Researcher: The target is a DUF433 domain-containing protein from the FCB group, possibly just one domain of it: MNATCDHIQFDEQGIPFIAGTKIKVVEIIVEYLAYAWSPEEIHFQHPNLSLGQIHTALAYYWDNQEKMDAEIKNRIEKIDKLNNKHSNLKLNKKFSFEKTS

The starting design is a 79-residue minibinder: QERLDRKTIRAEFFKSMKIQLIIMAEEGGNEGYSEEELEAFLHVAEAAENGDDSSESSLPADVLAKLRRFFRQFIRKFL

The two are predicted to dock like this:
């Protein structure tokens, strides 16, 4: 049993996952990029993942950065559309700190 | 070294998380978080949206752990 292992699996849509889990690689990457967690912090937050799995997800990101960056932006846009639906219902006014200039 | 701009991505995700915190409070109450915890989460998210990464370090450790869990759950739900 060697250190080289295939921790990345793909679903039928081509979405990369941590093998044997329901965790998408993009989730780990956003934790790394946006929250700025180190691999050890990500491991602490996901004790069911090994450091090998986490580092493989990070390596996959660097090897596929253009595609992964586009996927991240696409998912941000989808979240924004869902959030915008709610803000059109005036939820945003209650806690919003938005300022119109 | 040509990476996605981390500051922009961070700001976008914390902005999105902030809005989800507001929606959660409107639709289902506090989901087991105290009002003080939700205020702290909103404050950190708004600060991060504006490029200020320092506000999280002032949180009590248990509040910080809950914020990190909320972020992870938000990511799991929407990504």
């Amino acid at each position: 049993m060697n250190a080289t292992c295939d921790h990345i699996q793909f679903d039928e849509q081509g979405i990369p996952f941590i093998a044997g889990t329901k965790i998408k690689v993009v989730e780990i990457i956003v934790e790394y990029l946006a929250y700025a967690w180190s691999p050890e912090e990500i491991h602490f937050q996901h004790p069911n993942l090994s450091l090998g799995q986490i580092h493989t997800a990070l390596a996959y990101y660097w090897d596929n950065q253009e595609k992964m960056d586009a996927e991240i932006k696409n998912r941000i846009e989808k979240i924004d559309k869902l959030n915008n639906k709610h803000s059109n219902l005036k939820l945003n006014k209650k806690f919003s700190f938005e300022k119109t200039s | 070294q040509e990476r996605l701009d981390r500051k922009t991505i961070r700001a976008e995700f914390f902005k999105s998380m902030k809005i989800q915190l507001i929606i959660m409070a409107e639709e289902g109450g506090n989901e087991g978080y105290s009002e003080e915890e939700l205020e702290a989460f909103l404050h950190v998210a708004e600060a991060a949206e504006n490029g200020d990464d320092s506000s999280e370090s002032s949180l009590p450790a248990d509040v910080l752990a809950k914020l990190r869990r909320f972020f992870r759950q938000f990511i799991r739900k929407f990504l």

How does it sit?

Modeller: Mainly on its first and fourth helices. The first runs along the target's Leu33, Ala34, Tyr35, Ile76 and Asn83 and out to Phe95. The fourth meets the target's Val30, Tyr35, Trp37 and Ile79, and the binder's Arg76 forms a salt bridge with the target's Glu27. All structures and outcomes here are computed, and none is confirmed by experiment.

Researcher: Each design edits the binder of the incumbent, the best so far. What about Arg10 to Lys, in the first helix?

Modeller: Arg10 rests on the target's Ala34 and hydrogen-bonds to its backbone. The calculation has no real preference between them. Lysine loses that bond but touches both Ala34 and Tyr35, perhaps an even trade. The starting design stays.

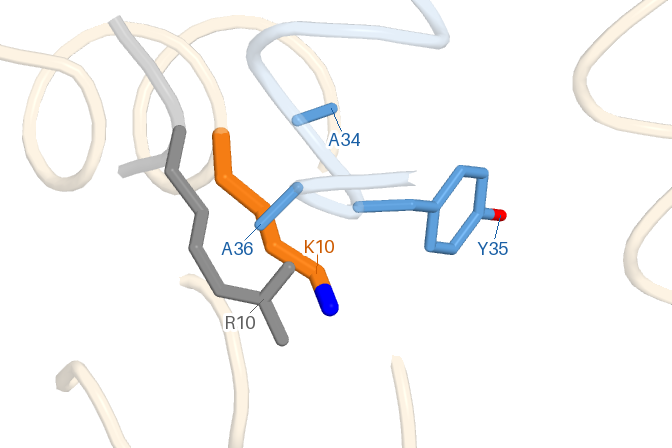
Arg10 to Lys beside the target's Ala34, Tyr35 and Ala36, with the old side chain gray, the new one orange and target residues blue. In every panel, a dashed line is a polar contact in that particular model; a bond that most other predictions lack is treated as absent in the text.

Researcher: And Ile9 to Leu with Phe13 to Leu, in the same helix?

Modeller: Ile9 only grazes the target, while Phe13 covers its Val30, Ala34, Ile72 and Ile76. The pair comes out about level and is not kept. Leu9 reaches the target's Leu33, and Leu13 retains only Val30 and Ile76, so a gain may offset a loss.

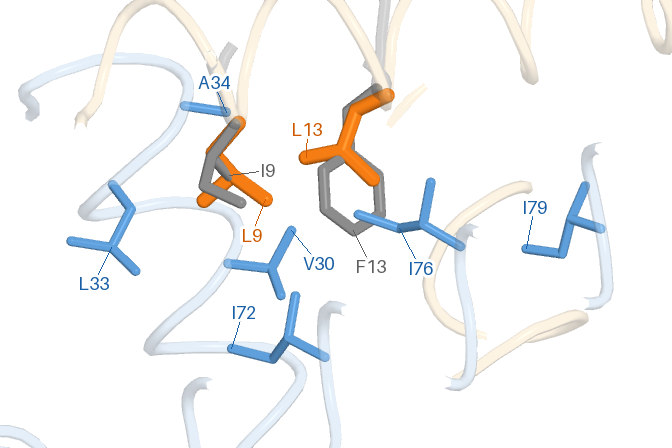
Ile9 to Leu and Phe13 to Leu near the target's Val30, Leu33, Ala34, Ile72 and Ile76.

Researcher: Farther along, Glu26 lies against the target's Leu91 and Lys94. What does Glu26 to Tyr do?

Modeller: It is neither favored nor disfavored, so the incumbent stands. Tyrosine finds no lasting contact, which suggests that the glutamate's packing contributes little.

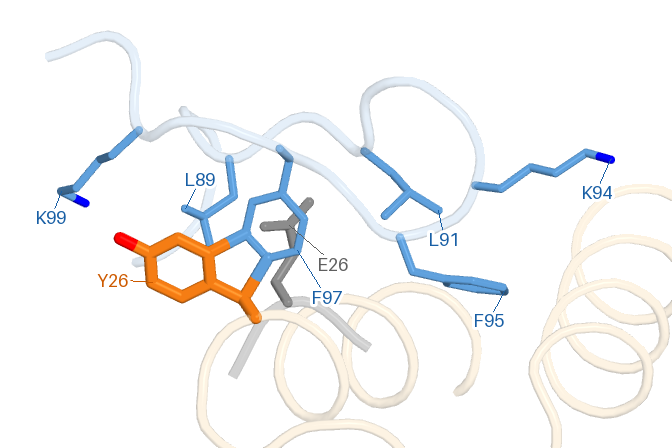
Glu26 to Tyr with the target's Leu91, Lys94 and Phe95.

Researcher: How about Arg68 to Leu, in the fourth helix?

Modeller: Arg68 leans on the target's Tyr35 and Trp37. The calculation disfavors this edit. Leucine keeps only Trp37, and the binder's first helix loses contacts with the target's Ile76 and Phe95. Arginine's length and charge probably suit these aromatic rings better.

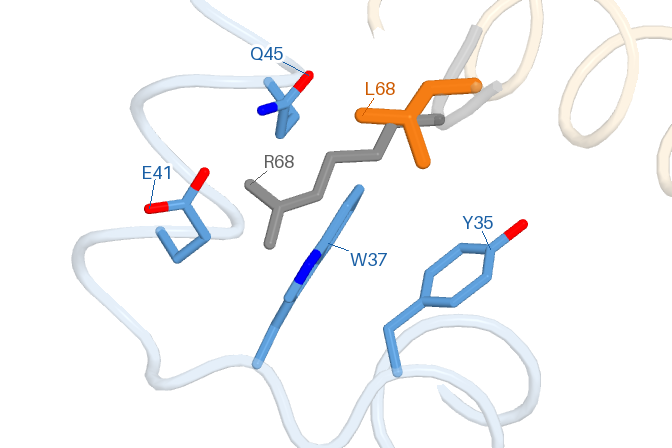
Arg68 to Leu near the target's Tyr35, Trp37, Glu41 and Gln45.

Researcher: What of Lys15 to Arg together with Ala25 to Lys?

Modeller: Both are in the first helix, where Lys15 has no stable partner and Ala25 touches the target's Phe95. This design is favored and becomes the incumbent. Neither new side chain holds on to the target, but the binder's Phe13 and Met17 gain the target's Tyr35, and Ser16 gains its Ile79. The helix may settle differently, though neither edit can be credited alone.

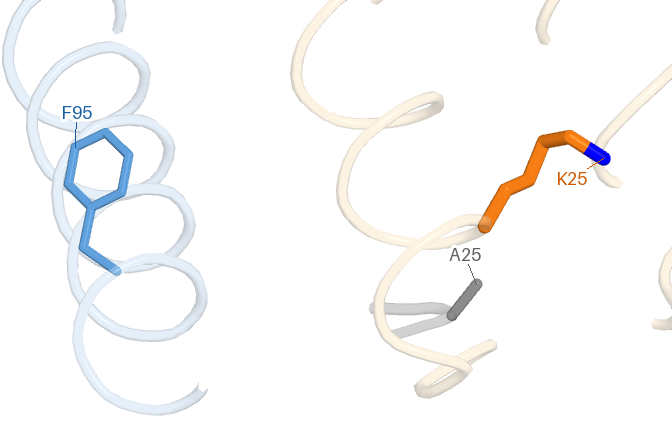
Ala25 to Lys with the target's Phe95.

Researcher: In the fourth helix, Phe74 packs against the target's Ile79. How does Phe74 to Val fare?

Modeller: It is disfavored by the calculation. Valine loses the contact, probably because it is too short to reach. New salt bridges from the binder's Arg15 and Arg72 to the target's Asp80 and Glu31, respectively, do not make up the difference.

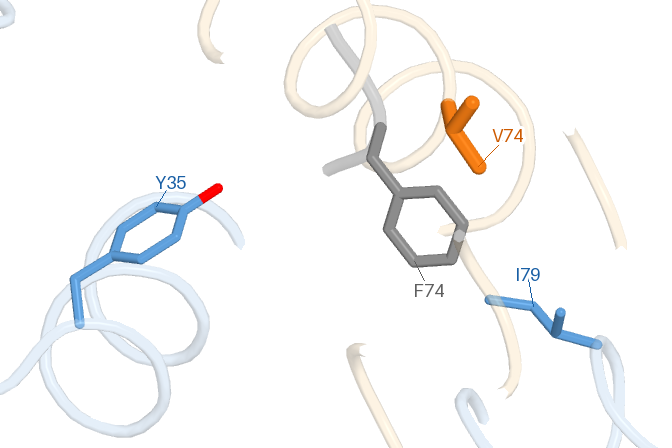
Phe74 to Val with the target's Tyr35 and Ile79.

Researcher: And Asp5 to Leu with Met17 to Ile?

Modeller: Asp5, in the opening loop, has no regular contact, and Met17 lies on the target's Tyr35. The calculation strongly disfavors the pair. Leu5 touches the target's Asp69, a poor match for a nonpolar group. Ile17 misses Tyr35, and the binder's Phe13 slips off both Tyr35 and Ile76. Either edit could be responsible.

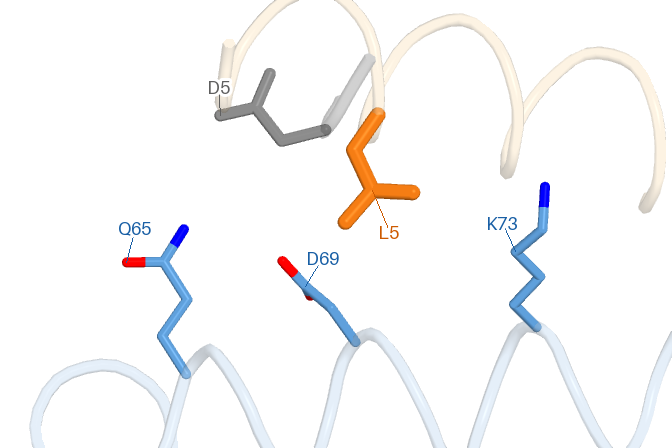
Asp5 to Leu near the target's Gln65, Asp69 and Lys73.

Researcher: What happens with Ile23 to Asn and Phe78 to Ala?

Modeller: Ile23, in the first helix, meets the target's Asn83 and His86, while Phe78, in the fourth, covers its Ile79 and Leu82. Together the edits are disfavored. Asn23 makes no steady contact, Ala78 keeps only Ile79, and the binder's Gln20 loses its hydrogen bond to Asn83. Both remove nonpolar surface from along one target helix, which plausibly explains the loss.

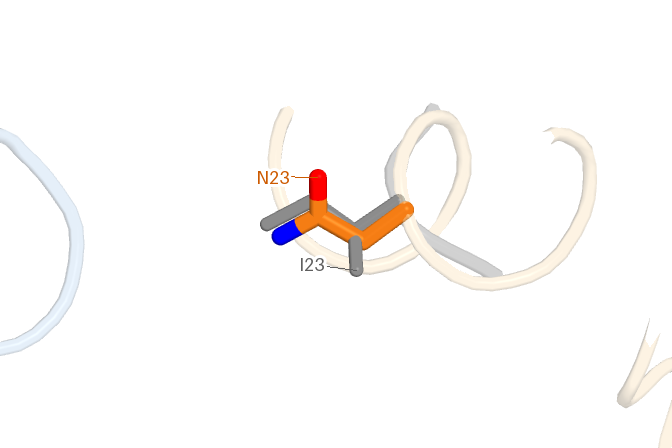
Ile23 to Asn, with the old binder overlaid on the new pose and no target residue near enough to draw.

Researcher: What about Phe71 to Gln, in the fourth helix?

Modeller: Phe71 sits against the target's Tyr35 and Trp37, with a backbone hydrogen bond to Tyr35. The calculation favors glutamine, making this the new incumbent. Gln71 keeps the same contacts, so they don't explain the gain. Elsewhere the binder's Arg15 forms a salt bridge with the target's Asp80, but that also appears in disfavored designs.

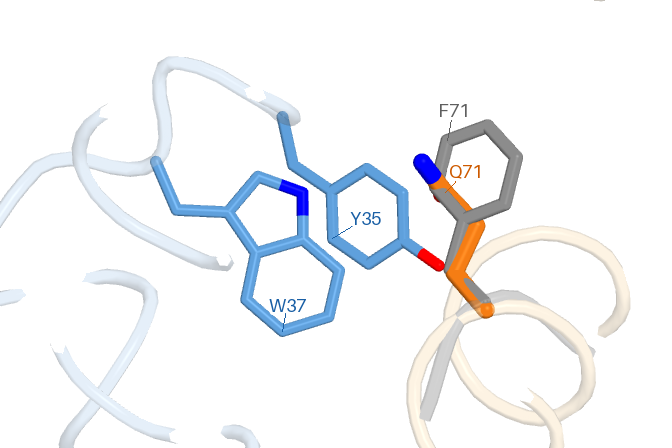
Phe71 to Gln beside the target's Tyr35 and Trp37.

Researcher: In this incumbent, Ile9 touches the target's Ile72. What does Ile9 to Met do?

Modeller: It is favored, and it carries forward. Methionine trades that contact for the target's Leu33, Ala34 and Ile76, and the binder's Phe14 and Met17 pick up Ala34 and Tyr35, respectively. A long, flexible, nonpolar side chain seems able to span this hydrophobic patch better than branched isoleucine.

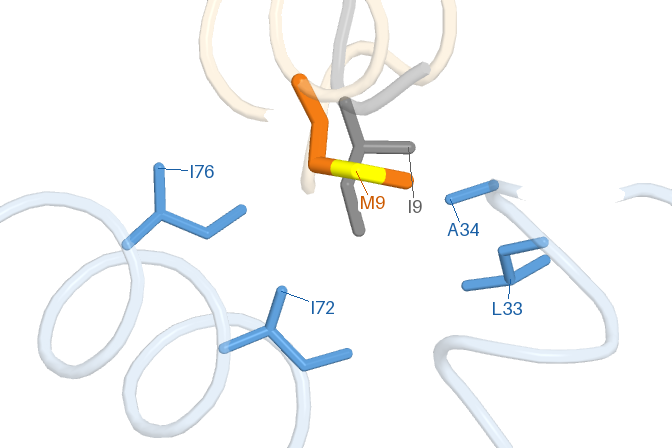
Ile9 to Met among the target's Leu33, Ala34, Ile72 and Ile76.

Researcher: And Phe78 to Ile on its own?

Modeller: Phe78 still covers the target's Ile79 and Leu82. The calculation disfavors the swap. Isoleucine keeps Ile79 but loses Leu82, as alanine does, so the ring's reach probably matters. The binder's Glu12 also ends up near the like charge of the target's Asp80.

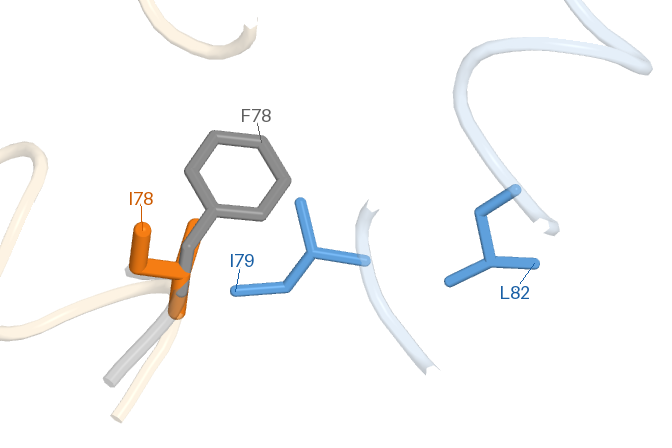
Phe78 to Ile with the target's Ile79 and Leu82.

Researcher: How do Phe13 to Tyr and Ser16 to Lys fare together?

Modeller: Phe13 contacts the target's Val30, Ala34, Tyr35 and Ile76. Ser16 touches its Ile79 and makes a backbone hydrogen bond to Asn83. The result is about even, and the incumbent remains. Tyr13 keeps the packing and adds a hydrogen bond to Tyr35, while Lys16 bonds to the Ile76 backbone instead of Asn83 and touches Ile79 and Asp80. New polar bonds may only repay the cost of shedding water.

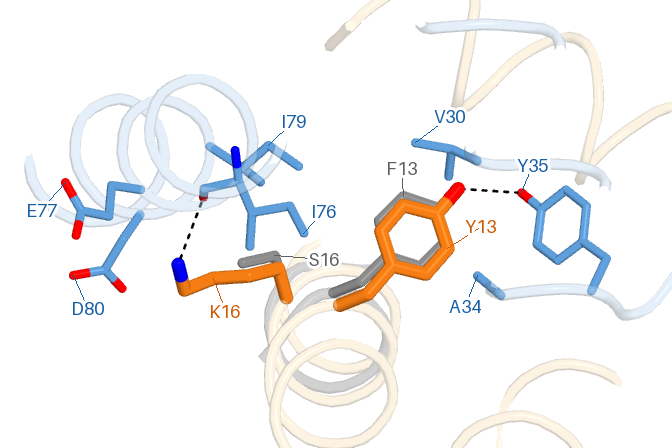
Phe13 to Tyr and Ser16 to Lys near the target's Val30, Tyr35, Ile76, Ile79 and Asp80.

Researcher: What about Arg72 to Leu, in the fourth helix?

Modeller: Arg72 lies on the target's Trp37 and Gln45 and hydrogen-bonds to the latter. The calculation is indifferent, so the edit is not adopted. Leucine packs against both and adds the target's His46, suggesting that packing can stand in for the bond.

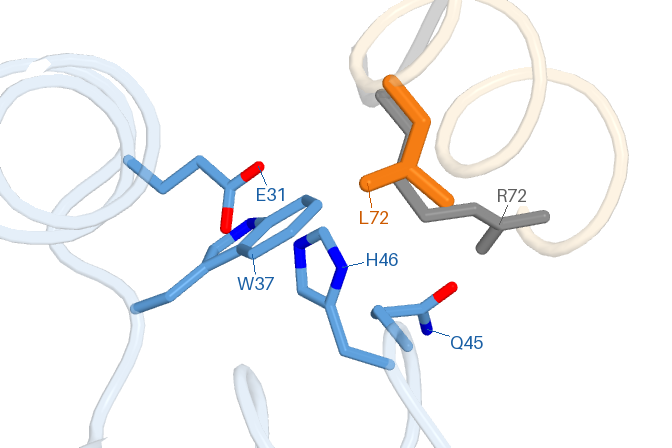
Arg72 to Leu near the target's Glu31, Trp37, Gln45 and His46.

Researcher: And Leu79 to Phe, at the binder's C-terminus?

Modeller: Leu79 touches the target's Val30 and Arg75, with a backbone hydrogen bond to Arg75. Neither version is favored over the other, and leucine stays. The ring adds the target's Ile72, Ile76 and Ile79, and the backbone bond moves to its Lys24. The binder's Arg72 loses its packing on the target's Gln45, which may offset the extra coverage.

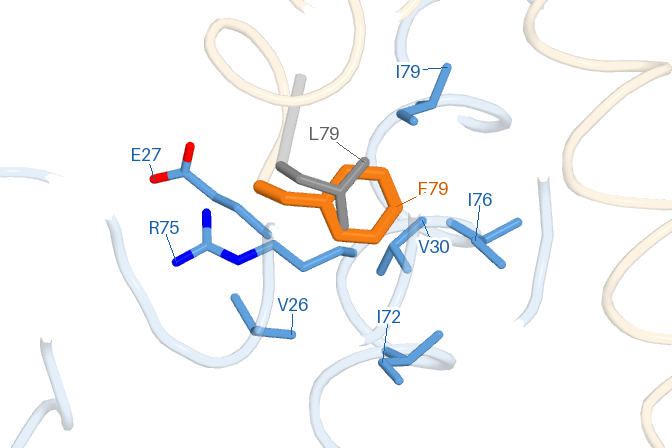
Leu79 to Phe among the target's Val30, Ile72, Arg75, Ile76 and Ile79.

Researcher: What comes of Met9 to Ala with Ile19 to Val?

Modeller: Met9 spans the target's Leu33, Ala34 and Ile76, and Ile19 rests on its Asn83. This design is heavily disfavored. Val19 still meets Asn83, but Ala9 merely brushes Ile76, and the binder's Arg3 and Arg6 lose hydrogen bonds to the target. Uncovering the hydrophobic patch is the likelier cause, although the edits are not separated.

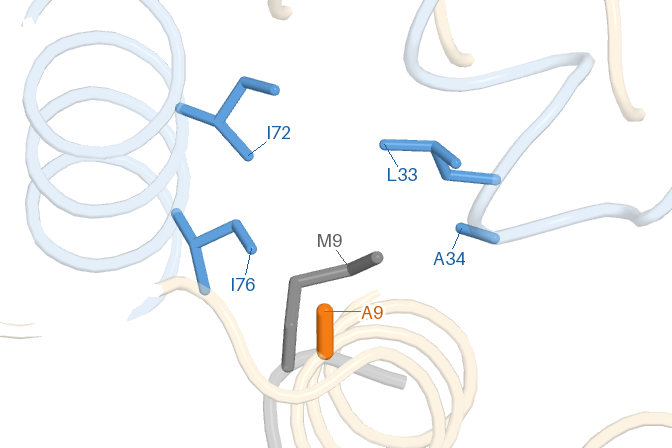
Met9 to Ala with the target's Leu33, Ala34, Ile72 and Ile76.

Researcher: And Phe14 to Lys with Phe74 to Leu?

Modeller: Phe14, in the first helix, covers the target's Ala34 and Tyr35, and Phe74 meets its Ile79. The calculation disfavors them by a wide margin. Lys14 hardly reaches Ala34, and Leu74, like valine before it, loses Ile79. Each helix gives up an aromatic contact, so both edits may contribute.

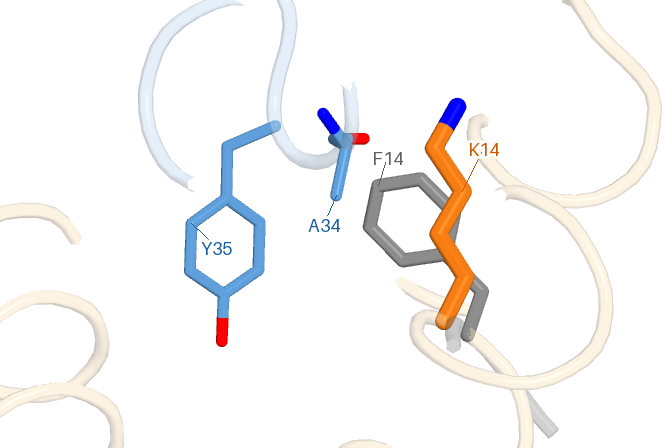
Phe14 to Lys beside the target's Ala34 and Tyr35.

Researcher: In the opening loop, Arg3 hydrogen-bonds to the target's Gln65. What about Arg3 to Lys?

Modeller: The calculation sees little difference, and the incumbent holds. Lysine only skims the target's Gln65 and Asp69, so that bond appears dispensable.

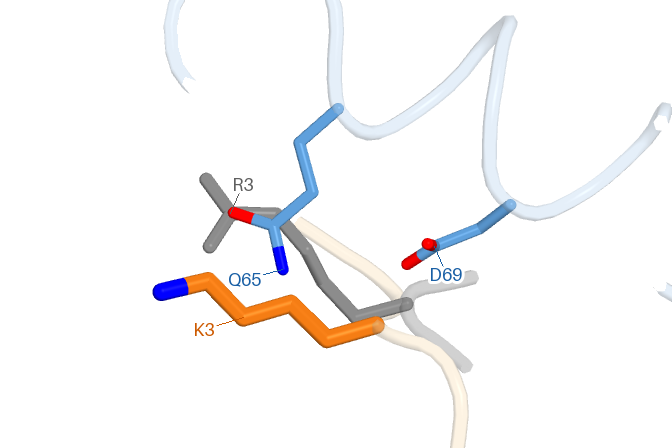
Arg3 to Lys near the target's Gln65 and Asp69.

Researcher: What does Phe14 to Thr do alone?

Modeller: The edit takes away the ring lying on the target's Ala34 and Tyr35, and it is disfavored. Threonine makes no lasting contact, and the binder's Arg6 loses its bond to the target's Leu33 backbone. As with lysine, a polar replacement seems unable to cover this surface.

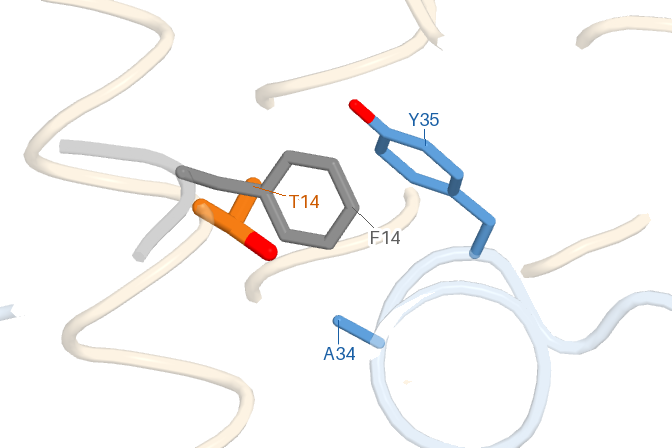
Phe14 to Thr beside the target's Ala34 and Tyr35.

Researcher: Which design is best overall?

Modeller: The one carrying Ile9 to Met, Lys15 to Arg, Ala25 to Lys and Phe71 to Gln. The calculation strongly favors it over the start and predicts its interface with confidence.

Its sequence is: QERLDRKTMRAEFFRSMKIQLIIMKEEGGNEGYSEEELEAFLHVAEAAENGDDSSESSLPADVLAKLRRFQRQFIRKFL

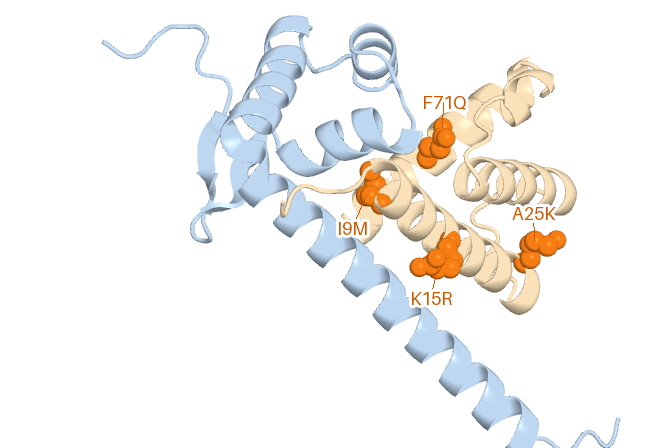
The final complex, with the target pale blue, the binder pale orange and side chains that differ from the start as orange spheres.

Researcher: So what does this target want from a binder?

Modeller: The predictions favor broad nonpolar coverage of two areas. Over the target's Leu33, Ala34, Tyr35 and Ile76, they favor a long methionine at binder position 9 and a ring at 14, while position 13 appears to accept leucine or tyrosine in the pairs tried. Over the target's Ile79 and Leu82, they favor phenylalanines at binder positions 74 and 78.

Around the target's Tyr35 and Trp37, long polar side chains do well: arginine at binder position 68, which also pairs with the target's Glu41 in the final design, and glutamine at 71. Binder positions 3, 10, 26, 72 and 79 tolerate the replacements tried, without gaining from them.

The predictions argue against shrinking the phenylalanines at 74 and 78, making 14 polar or putting leucine at 68. Less certainly, since the evidence comes from paired edits, they argue against trimming 9 or replacing Met17 and Ile23. An extra hydrogen bond or salt bridge is no guarantee of a better predicted interface, especially where nonpolar packing is lost.